Scientist: A leucine on the target's first strand meets two loops of our nanobody. The target is the putative acyl-coenzyme A thioesterase 13-like protein of Stichopus japonicus.

Target sequence: MLKLISVHPSKACYEFEIRQEFLTPYSQVQSGLLITVIDAVTFGAASTLFGAEVHGVSLEMSVKRLKDLPVGQKIYITAQATRASPKFFDCSAEFKDEDGILLARGDQMVYLLPPISSQTTKGTSGSILPSKL

Starting nanobody: QVQLQESGGGLVQAGGSLRLSCAASGSISSNDAMGWYRQAPGKQRELVAHSLAGGRTNYADSVKGRFTISRDNAKNTVYLQMNSLKPEDTAVYYCNAILLRGFRPPILYWGQGTQVTVSS

Predicted structure:
């Protein structure tokens, strides 16, 4: 389960634990899970930069596995986002064990969509639902 | 759904103190982030402080040593003690919650804001 443990402009740190149900039959964390986690934590880092939910489309995502991710131990994820242009964020996430050893790294390029909620303070029958905010 | 209700804003002289409170209703856990952002006229909203999972806290550099965030998990309430206030702390202060829902992008909730005005 992901836990948010530090927040700075453009940077967020998470605590994560690999559970047995996340493994393939070969005792390896599913790559789709890693990509999903990378997406969540990098959007989280971008959101803390602006104090707003970031809406965007992942244009490119990659993951590099460097070492096995241990089941039942705490893994620390540092996610960063940098505004690459008016329309793009470059995002990264580093997965480390308790000793700071790099286990995996993810990257993505995000194309920004217009903020849905920017109009809602005006009277705001606009949908500011949790999934949009 | 989470609703956030702020209180404690007002006018104070420079060097003074205020304490802001924010009570959350709805489905929020002690491991979800709660905290404060602020927005001065003509500026972008900026991070002030968060109470985070495991009792961790996080502050913007501009307020470290002067502001203290605390949290009463039984009441789902976060507090911001603001000491040594300066005119540049004048802003609308927004309570914020950041919810991690499994492996989905975070959901952010906001209060309506409370005005803090620091006179020189």
């Amino acid at each position: 389960m992901l836990k948010l443990i530090s927040v700075h402009p453009s940077k967020a740190c998470y605590e994560f634990e690999i559970r047995q149900e996340f493994l393939t039959p070969y005792s390896q964390v599913q790559s789709g899970l890693l990509i999903t986690v990378i997406d969540a934590v990098t959007f989280g880092a971008a959101s803390t930069l602006f104090g707003a939910e970031v809406h965007g489309v992942s244009l490119e995502m990659s993951v590099k596995r460097l070492k096995d991710l241990p089941v039942g131990q705490k893994i620390y994820i540092t996610a960063q986002a940098t505004r690459a242009s008016p329309k793009f964020f470059d995002c990264s996430a580093e997965f480390k064990d308790e000793d700071g050893i790099l286990l995996a790294r993810g990257d993505q390029m995000v194309y920004l969509l217009p903020p849905i909620s920017s109009q809602t303070t005006k009277g705001t029958s606009g949908s500011i639902l949790p999934s949009k905010l | 759904q989470v609703q956030l209700q702020e209180s404690g804003g007002g006018l104070v002289q420079a060097g003074g103190s205020l304490r802001l409170s924010c009570a959350a209703s709805g489905s929020i856990s002690s491991n979800d982030a709660m905290g404060w952002y602020r927005q001065a006229p003509g500026k972008q909203r900026e991070l002030v402080a968060h109470s985070l999972a495991g009792g961790r806290t996080n502050y913007a550099d501009s307020v470290k040593g002067r502001f203290t965030i605390s949290r009463d998990n039984a009441k789902n309430t976060v507090y911001l003690q603001m000491n040594s206030l300066k005119p540049e702390d004048t802003a609308v202060y927004y309570c914020n919650a950041i919810l991690l829902r499994g492996f989905r992008p975070p959901i952010l909730y906001w209060g309506q804001g409370t005005q803090v005005t620091v006179s020189s």

Colleague: The structures and binding effects here are all predictions, not experimental findings. Numbering runs sequentially along each chain, without an antibody scheme.

Scientist: In the binder's CDR3 loop, Phe103 touches target Leu2, Phe16, Phe22, Leu33 and Val37, while Pro105 grazes Asp39, Ala40 and Phe43. Do F103M and P105R improve affinity?

Colleague: Yes, predicted affinity is better, so both enter the parent sequence, our best so far. Met103 keeps fewer contacts, but Arg105 forms a salt bridge with target Asp39, lies against Phe43, and hydrogen-bonds to Ser58 and the Gly56 backbone. Its reach and charge may help, though the mutations aren't separated.

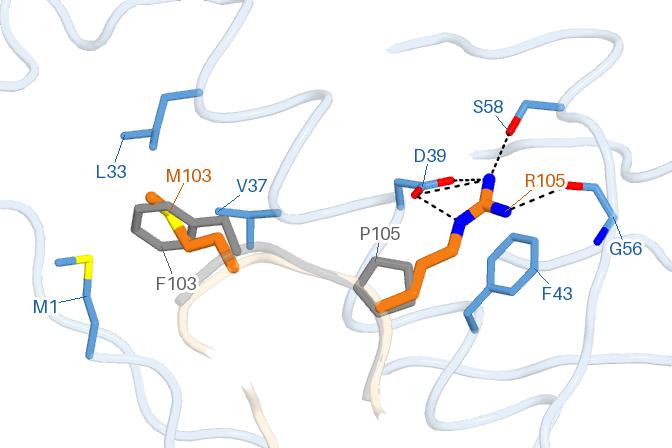
F103M and P105R (old side chains gray, new orange) near target Leu33, Val37, Asp39 and Phe43 (blue). The close-ups each come from a single predicted structure, whose polar contacts are dashed; a bond that most other predictions lack is treated as absent in the text.

Scientist: Ala33 in CDR1 hardly reaches target Leu4. Is A33W likely to strengthen binding?

Colleague: No, it is predicted to weaken it greatly, so alanine stays. Trp33 meets target Leu4, Ser6 and Val7, but binder Ala53 loses its backbone hydrogen bond with Leu4, and binder Leu47 leaves Val7. The bulky ring probably disturbs the fit along this strand.

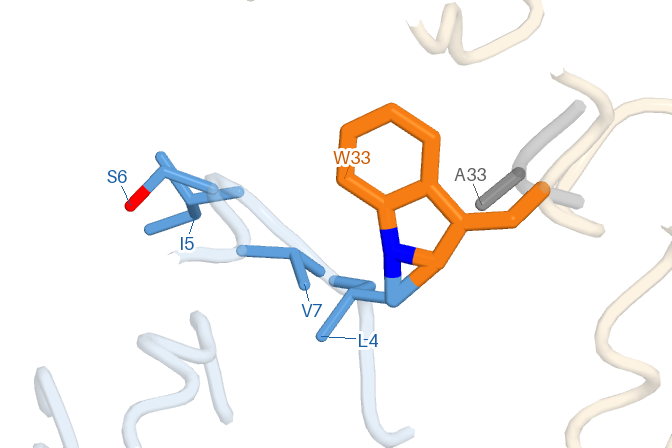
A33W beside target Leu4 through Val7.

Scientist: Binder Leu108 rests against target Ser47, Ala52 and Glu53. Does binding rise after L108W?

Colleague: Yes, modelled binding rises, and the mutation is kept. The pose shifts, and Trp108 retains those partners while adding target Gly51 and a backbone hydrogen bond to Glu53. A broad ring may cover these small residues better.

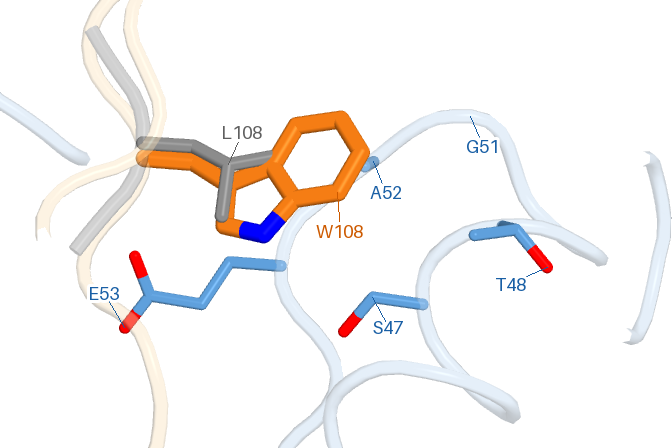
L108W with target Ser47, Gly51, Ala52 and Glu53.

Scientist: Leu52 in CDR2 contacts target Leu4, Ile5 and Ser6, and Ile98 in CDR3 also touches Leu4. Tell me whether L52T with I98L binds better or worse than the parent sequence.

Colleague: Worse, by prediction, so neither stays. Thr52 hydrogen-bonds to the target's Ile5 backbone but leaves Ser6, Leu98 only brushes Leu4, and binder Ala53 loses its backbone bond. Thinner packing may outweigh the new polar contact.

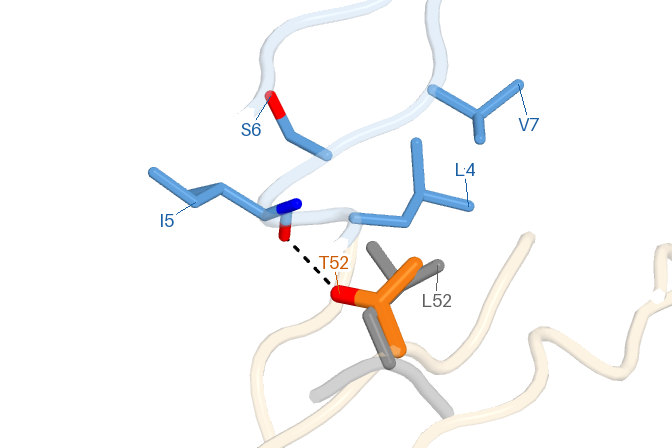
L52T beside target Leu4 through Val7.

Scientist: Tyr109 in CDR3 has no consistent partner on the target. Is the Y109V variant going to bind worse?

Colleague: No, it is expected to bind about equally. Valine finds no stable contact either, which probably explains why. Tyrosine stays.

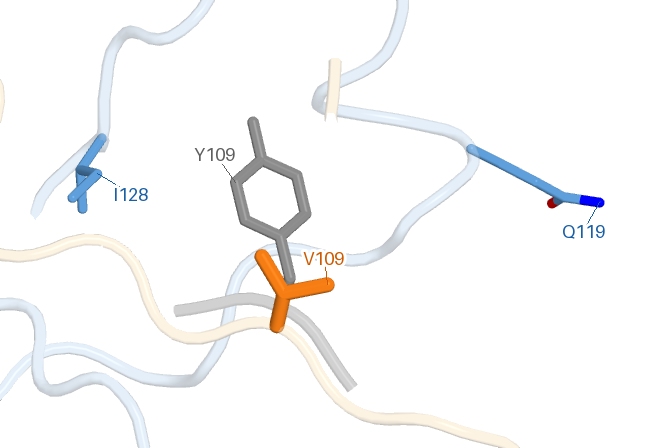
Y109V with target Gln119 and Ile128.

Scientist: Binder Leu52 still lies along target Leu4 to Ser6, and Pro106 in CDR3 touches the target helix at Phe43 and Gly44. Would you expect L52Y with P106L to help?

Colleague: Yes, they are predicted to help, and both are carried forward. In a shifted pose, Leu106 spans target Leu4, Tyr14 and Gly44, and Tyr52 hydrogen-bonds to the Val7 backbone. Other hydrogen bonds come and go. Leucine may fill a hydrophobic space between strand and helix, but this step alone can't assign credit.

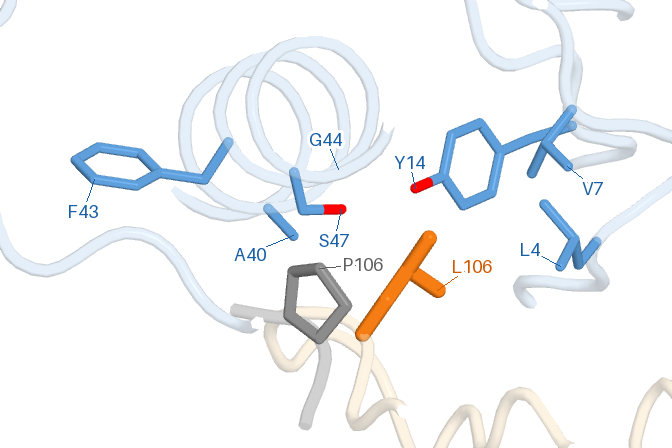
P106L among target Leu4, Tyr14, Phe43 and Gly44.

Scientist: Leu100 in CDR3 touches target Leu2, Lys3, Leu4 and Tyr14, while binder Arg105 engages Asp39 and Phe43. Do L100F and R105K give better affinity than the parent sequence?

Colleague: No, computed affinity is poorer, and both are dropped. Phe100 keeps only target Leu2 and Tyr14. Lys105 stays against Phe43 but trades the Asp39 salt bridge for Glu53 and the Val54 backbone. Either loss could matter, and keeping the positive charge doesn't guarantee keeping the bridge.

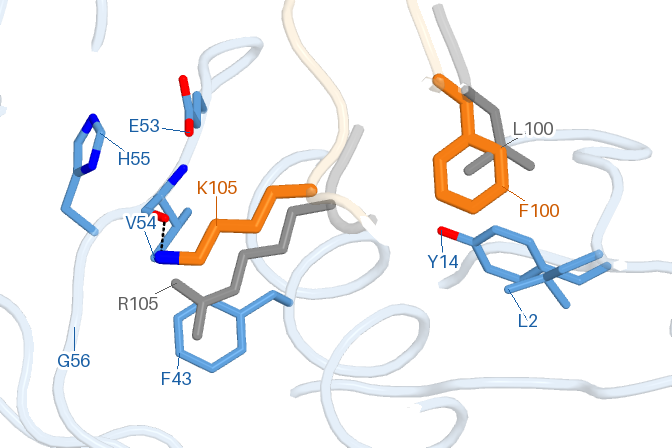
L100F and R105K with target Leu2, Tyr14, Phe43, Glu53 and Val54.

Scientist: Binder Met103 now contacts target Met1, Leu2, Leu33 and Val37. Is M103L likely to strengthen binding?

Colleague: No, the prediction is neutral, so methionine remains. Leu103 exchanges target Leu33 for Thr36 and keeps the rest, suggesting this patch accepts either hydrophobic side chain.

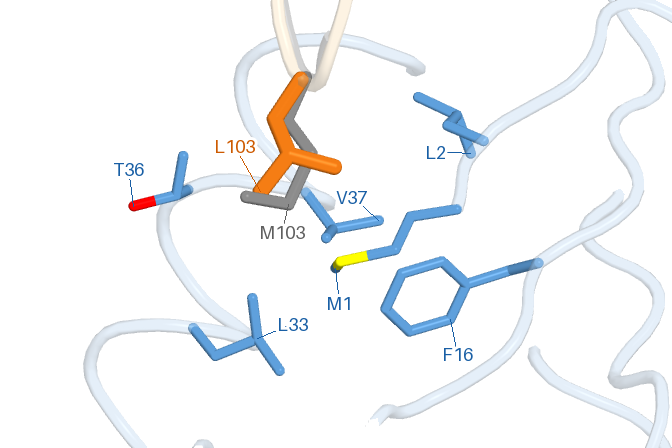
M103L near target Met1, Leu2, Leu33, Thr36 and Val37.

Scientist: Binder Ala33 skims target Leu4, while binder Trp108 covers Ser47, Thr48, Gly51 and Ala52 and hydrogen-bonds to Ser47. Determine whether binding rises after A33V and W108L.

Colleague: No, predicted binding falls sharply, and neither is kept. The pose moves, and Val33 gains target Leu4 as binder Tyr52 loses it. Leu108 touches only Ser47. Losing the ring's coverage probably hurts, though valine may contribute.

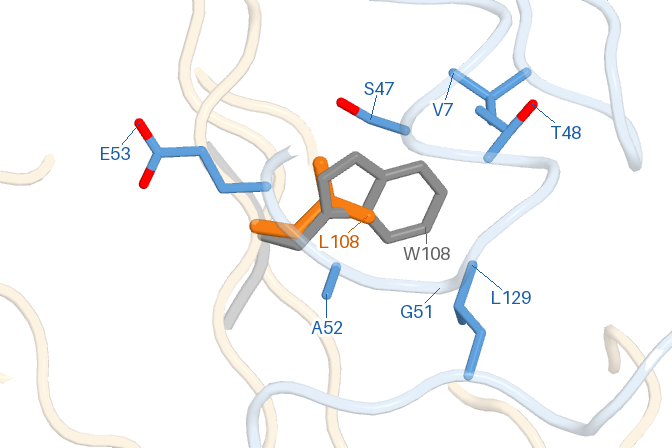
W108L with target Ser47, Thr48, Gly51 and Ala52.

Scientist: Binder Arg105 meets target Asp39 and Phe43, and binder Leu106 meets Leu4, Tyr14 and Gly44. Do R105N and L106A leave binding better or worse?

Colleague: Worse in the model, so the parent sequence stands. With the pose altered, Asn105 hydrogen-bonds to target Glu53 and Ala106 makes only glancing contact. Binder Arg104 takes over Asp39 and Phe43, but binder Leu100 and Met103 lose hydrophobic partners. The substitute salt bridge apparently can't offset the lost packing.

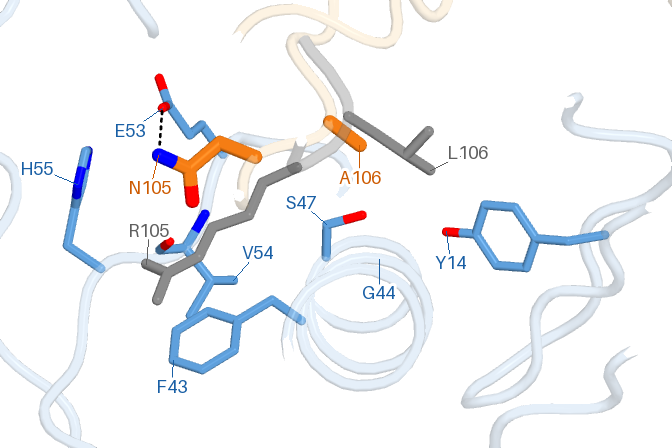
R105N and L106A with target Tyr14, Phe43, Gly44 and Glu53.

Scientist: Take binder Trp108 alone, over target Ser47, Thr48, Gly51 and Ala52. Is the W108S variant going to bind worse?

Colleague: Yes, far worse by prediction, so tryptophan stays. Ser108 leaves that patch and touches target Ile128, while the binder's framework Trp110 loses its hydrogen bond to the Gly51 backbone. Serine seems too small to hold this edge of the interface.

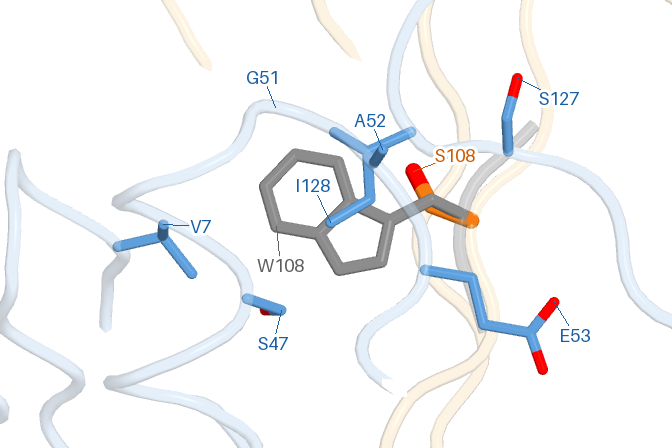
W108S with target Ser47, Gly51, Ala52 and Ile128.

Scientist: Binder Tyr52 runs along target Leu4 to Val7, and binder Leu106 sits among Leu4, Tyr14 and Gly44. Would you expect Y52D with L106Y to help engagement?

Colleague: No, they are expected to hinder it badly, and both are discarded. Tyr106 hydrogen-bonds to target Tyr14 and the Ala40 backbone, but the pose shifts, Asp52 keeps only Ile5, and binder Leu100 loses Leu2 and Lys3. A charge beside the hydrophobic strand, or crowding at 106, could be responsible.

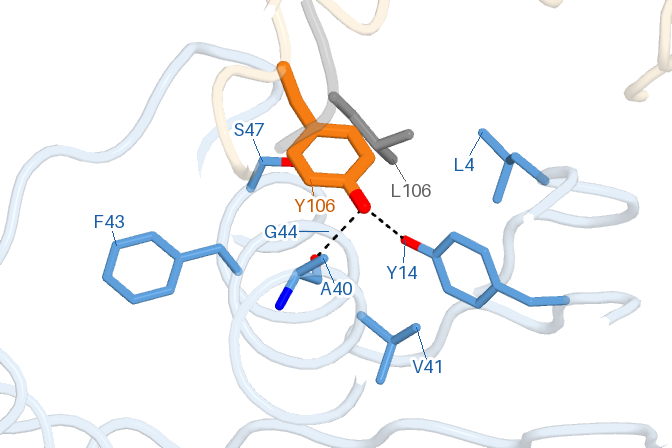
L106Y among target Tyr14, Ala40, Phe43 and Gly44.

Scientist: Binder Tyr52 has those same contacts, and binder Leu100 touches target Leu2 to Leu4 and Tyr14. Does Y52D paired with L100Y give better affinity?

Colleague: No, modelled affinity is much poorer, so neither stays. In the displaced pose, Asp52 scarcely meets the strand, Tyr100 keeps only target Leu2 and Tyr14, and binder Ile98 and Met103 lose contacts. Aspartate is the shared suspect in these two steps, though neither isolates it.

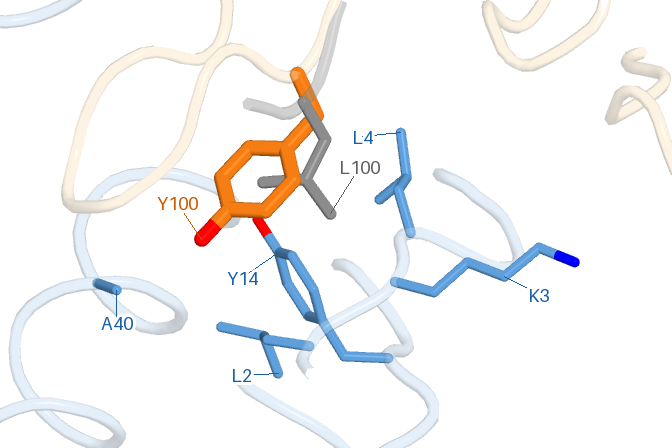
L100Y near target Leu2, Lys3, Leu4 and Tyr14.

Scientist: Binder Tyr52 lies against target Leu4, Ile5 and Ser6 and bonds to the Val7 backbone. Is the reversion Y52L likely to strengthen binding?

Colleague: No, it is predicted to be about neutral, and tyrosine remains. Leu52 keeps the packing without the Val7 bond, while binder Ala53 regains its backbone bond with target Leu4. That suggests P106L supplies most of the gain from the L52Y and P106L step.

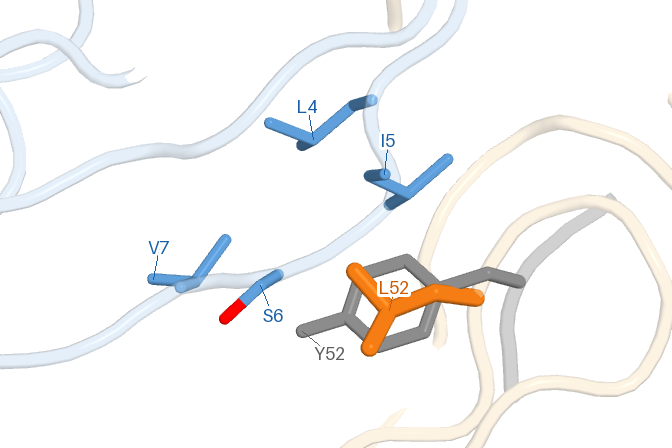
Y52L beside target Leu4 through Val7.

Scientist: Binder Tyr109 now touches target Ser125. Does binding rise after Y109I?

Colleague: No, computed binding stays flat, and the parent sequence is unchanged. Ile109 has no lasting contact, so touching that target loop probably adds little.

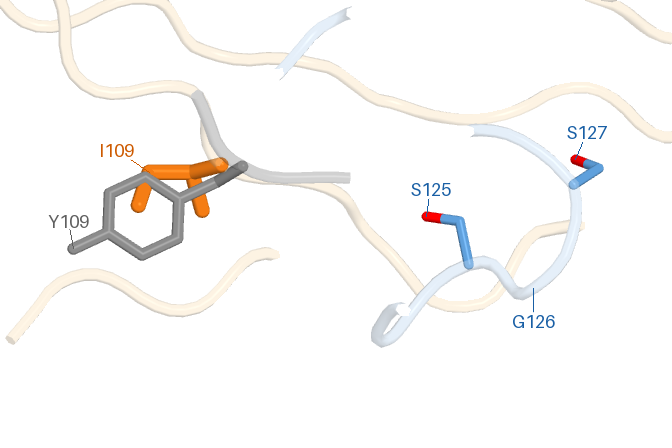
Y109I near target Ser125, Gly126 and Ser127.

Scientist: Which design is best overall?

Colleague: The one carrying L52Y, F103M, P105R, P106L and L108W. It is predicted to bind far better than the start, with a confidently modelled interface.

Final sequence: QVQLQESGGGLVQAGGSLRLSCAASGSISSNDAMGWYRQAPGKQRELVAHSYAGGRTNYADSVKGRFTISRDNAKNTVYLQMNSLKPEDTAVYYCNAILLRGMRRLIWYWGQGTQVTVSS

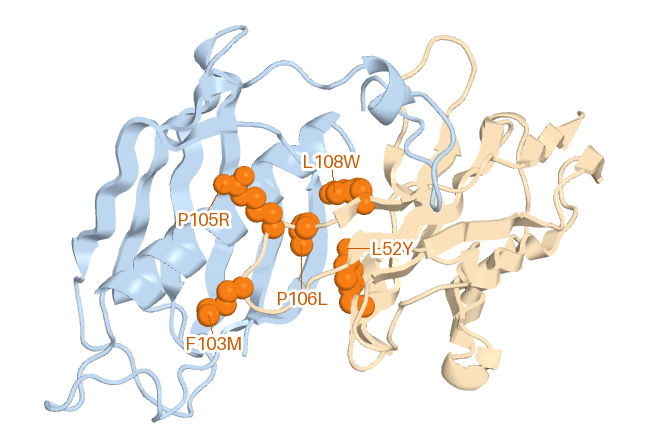
The final complex, with the target pale blue, the binder pale orange and the mutated side chains as orange spheres.

Scientist: So what does this target want from a binder?

Colleague: The predictions favor tryptophan at binder position 108, covering target Ser47, Thr48, Gly51 and Ala52, and leucine at 106, between target Leu4, Tyr14 and Gly44. Leucine or tyrosine at 52 suits the target strand, methionine or leucine at 103 suits the patch around target Val37, and 109 is tolerant. On evidence from paired mutations only, they also favor binder Arg105 reaching target Asp39, and binder Ile98 and Leu100 against target Leu4.

They disfavor shrinking binder position 108 or placing tryptophan at 33. Less certainly, they disfavor short polar residues at 52, aromatic rings at 100, and alanine or tyrosine at 106. New hydrogen bonds seem a poor trade when hydrophobic packing is lost.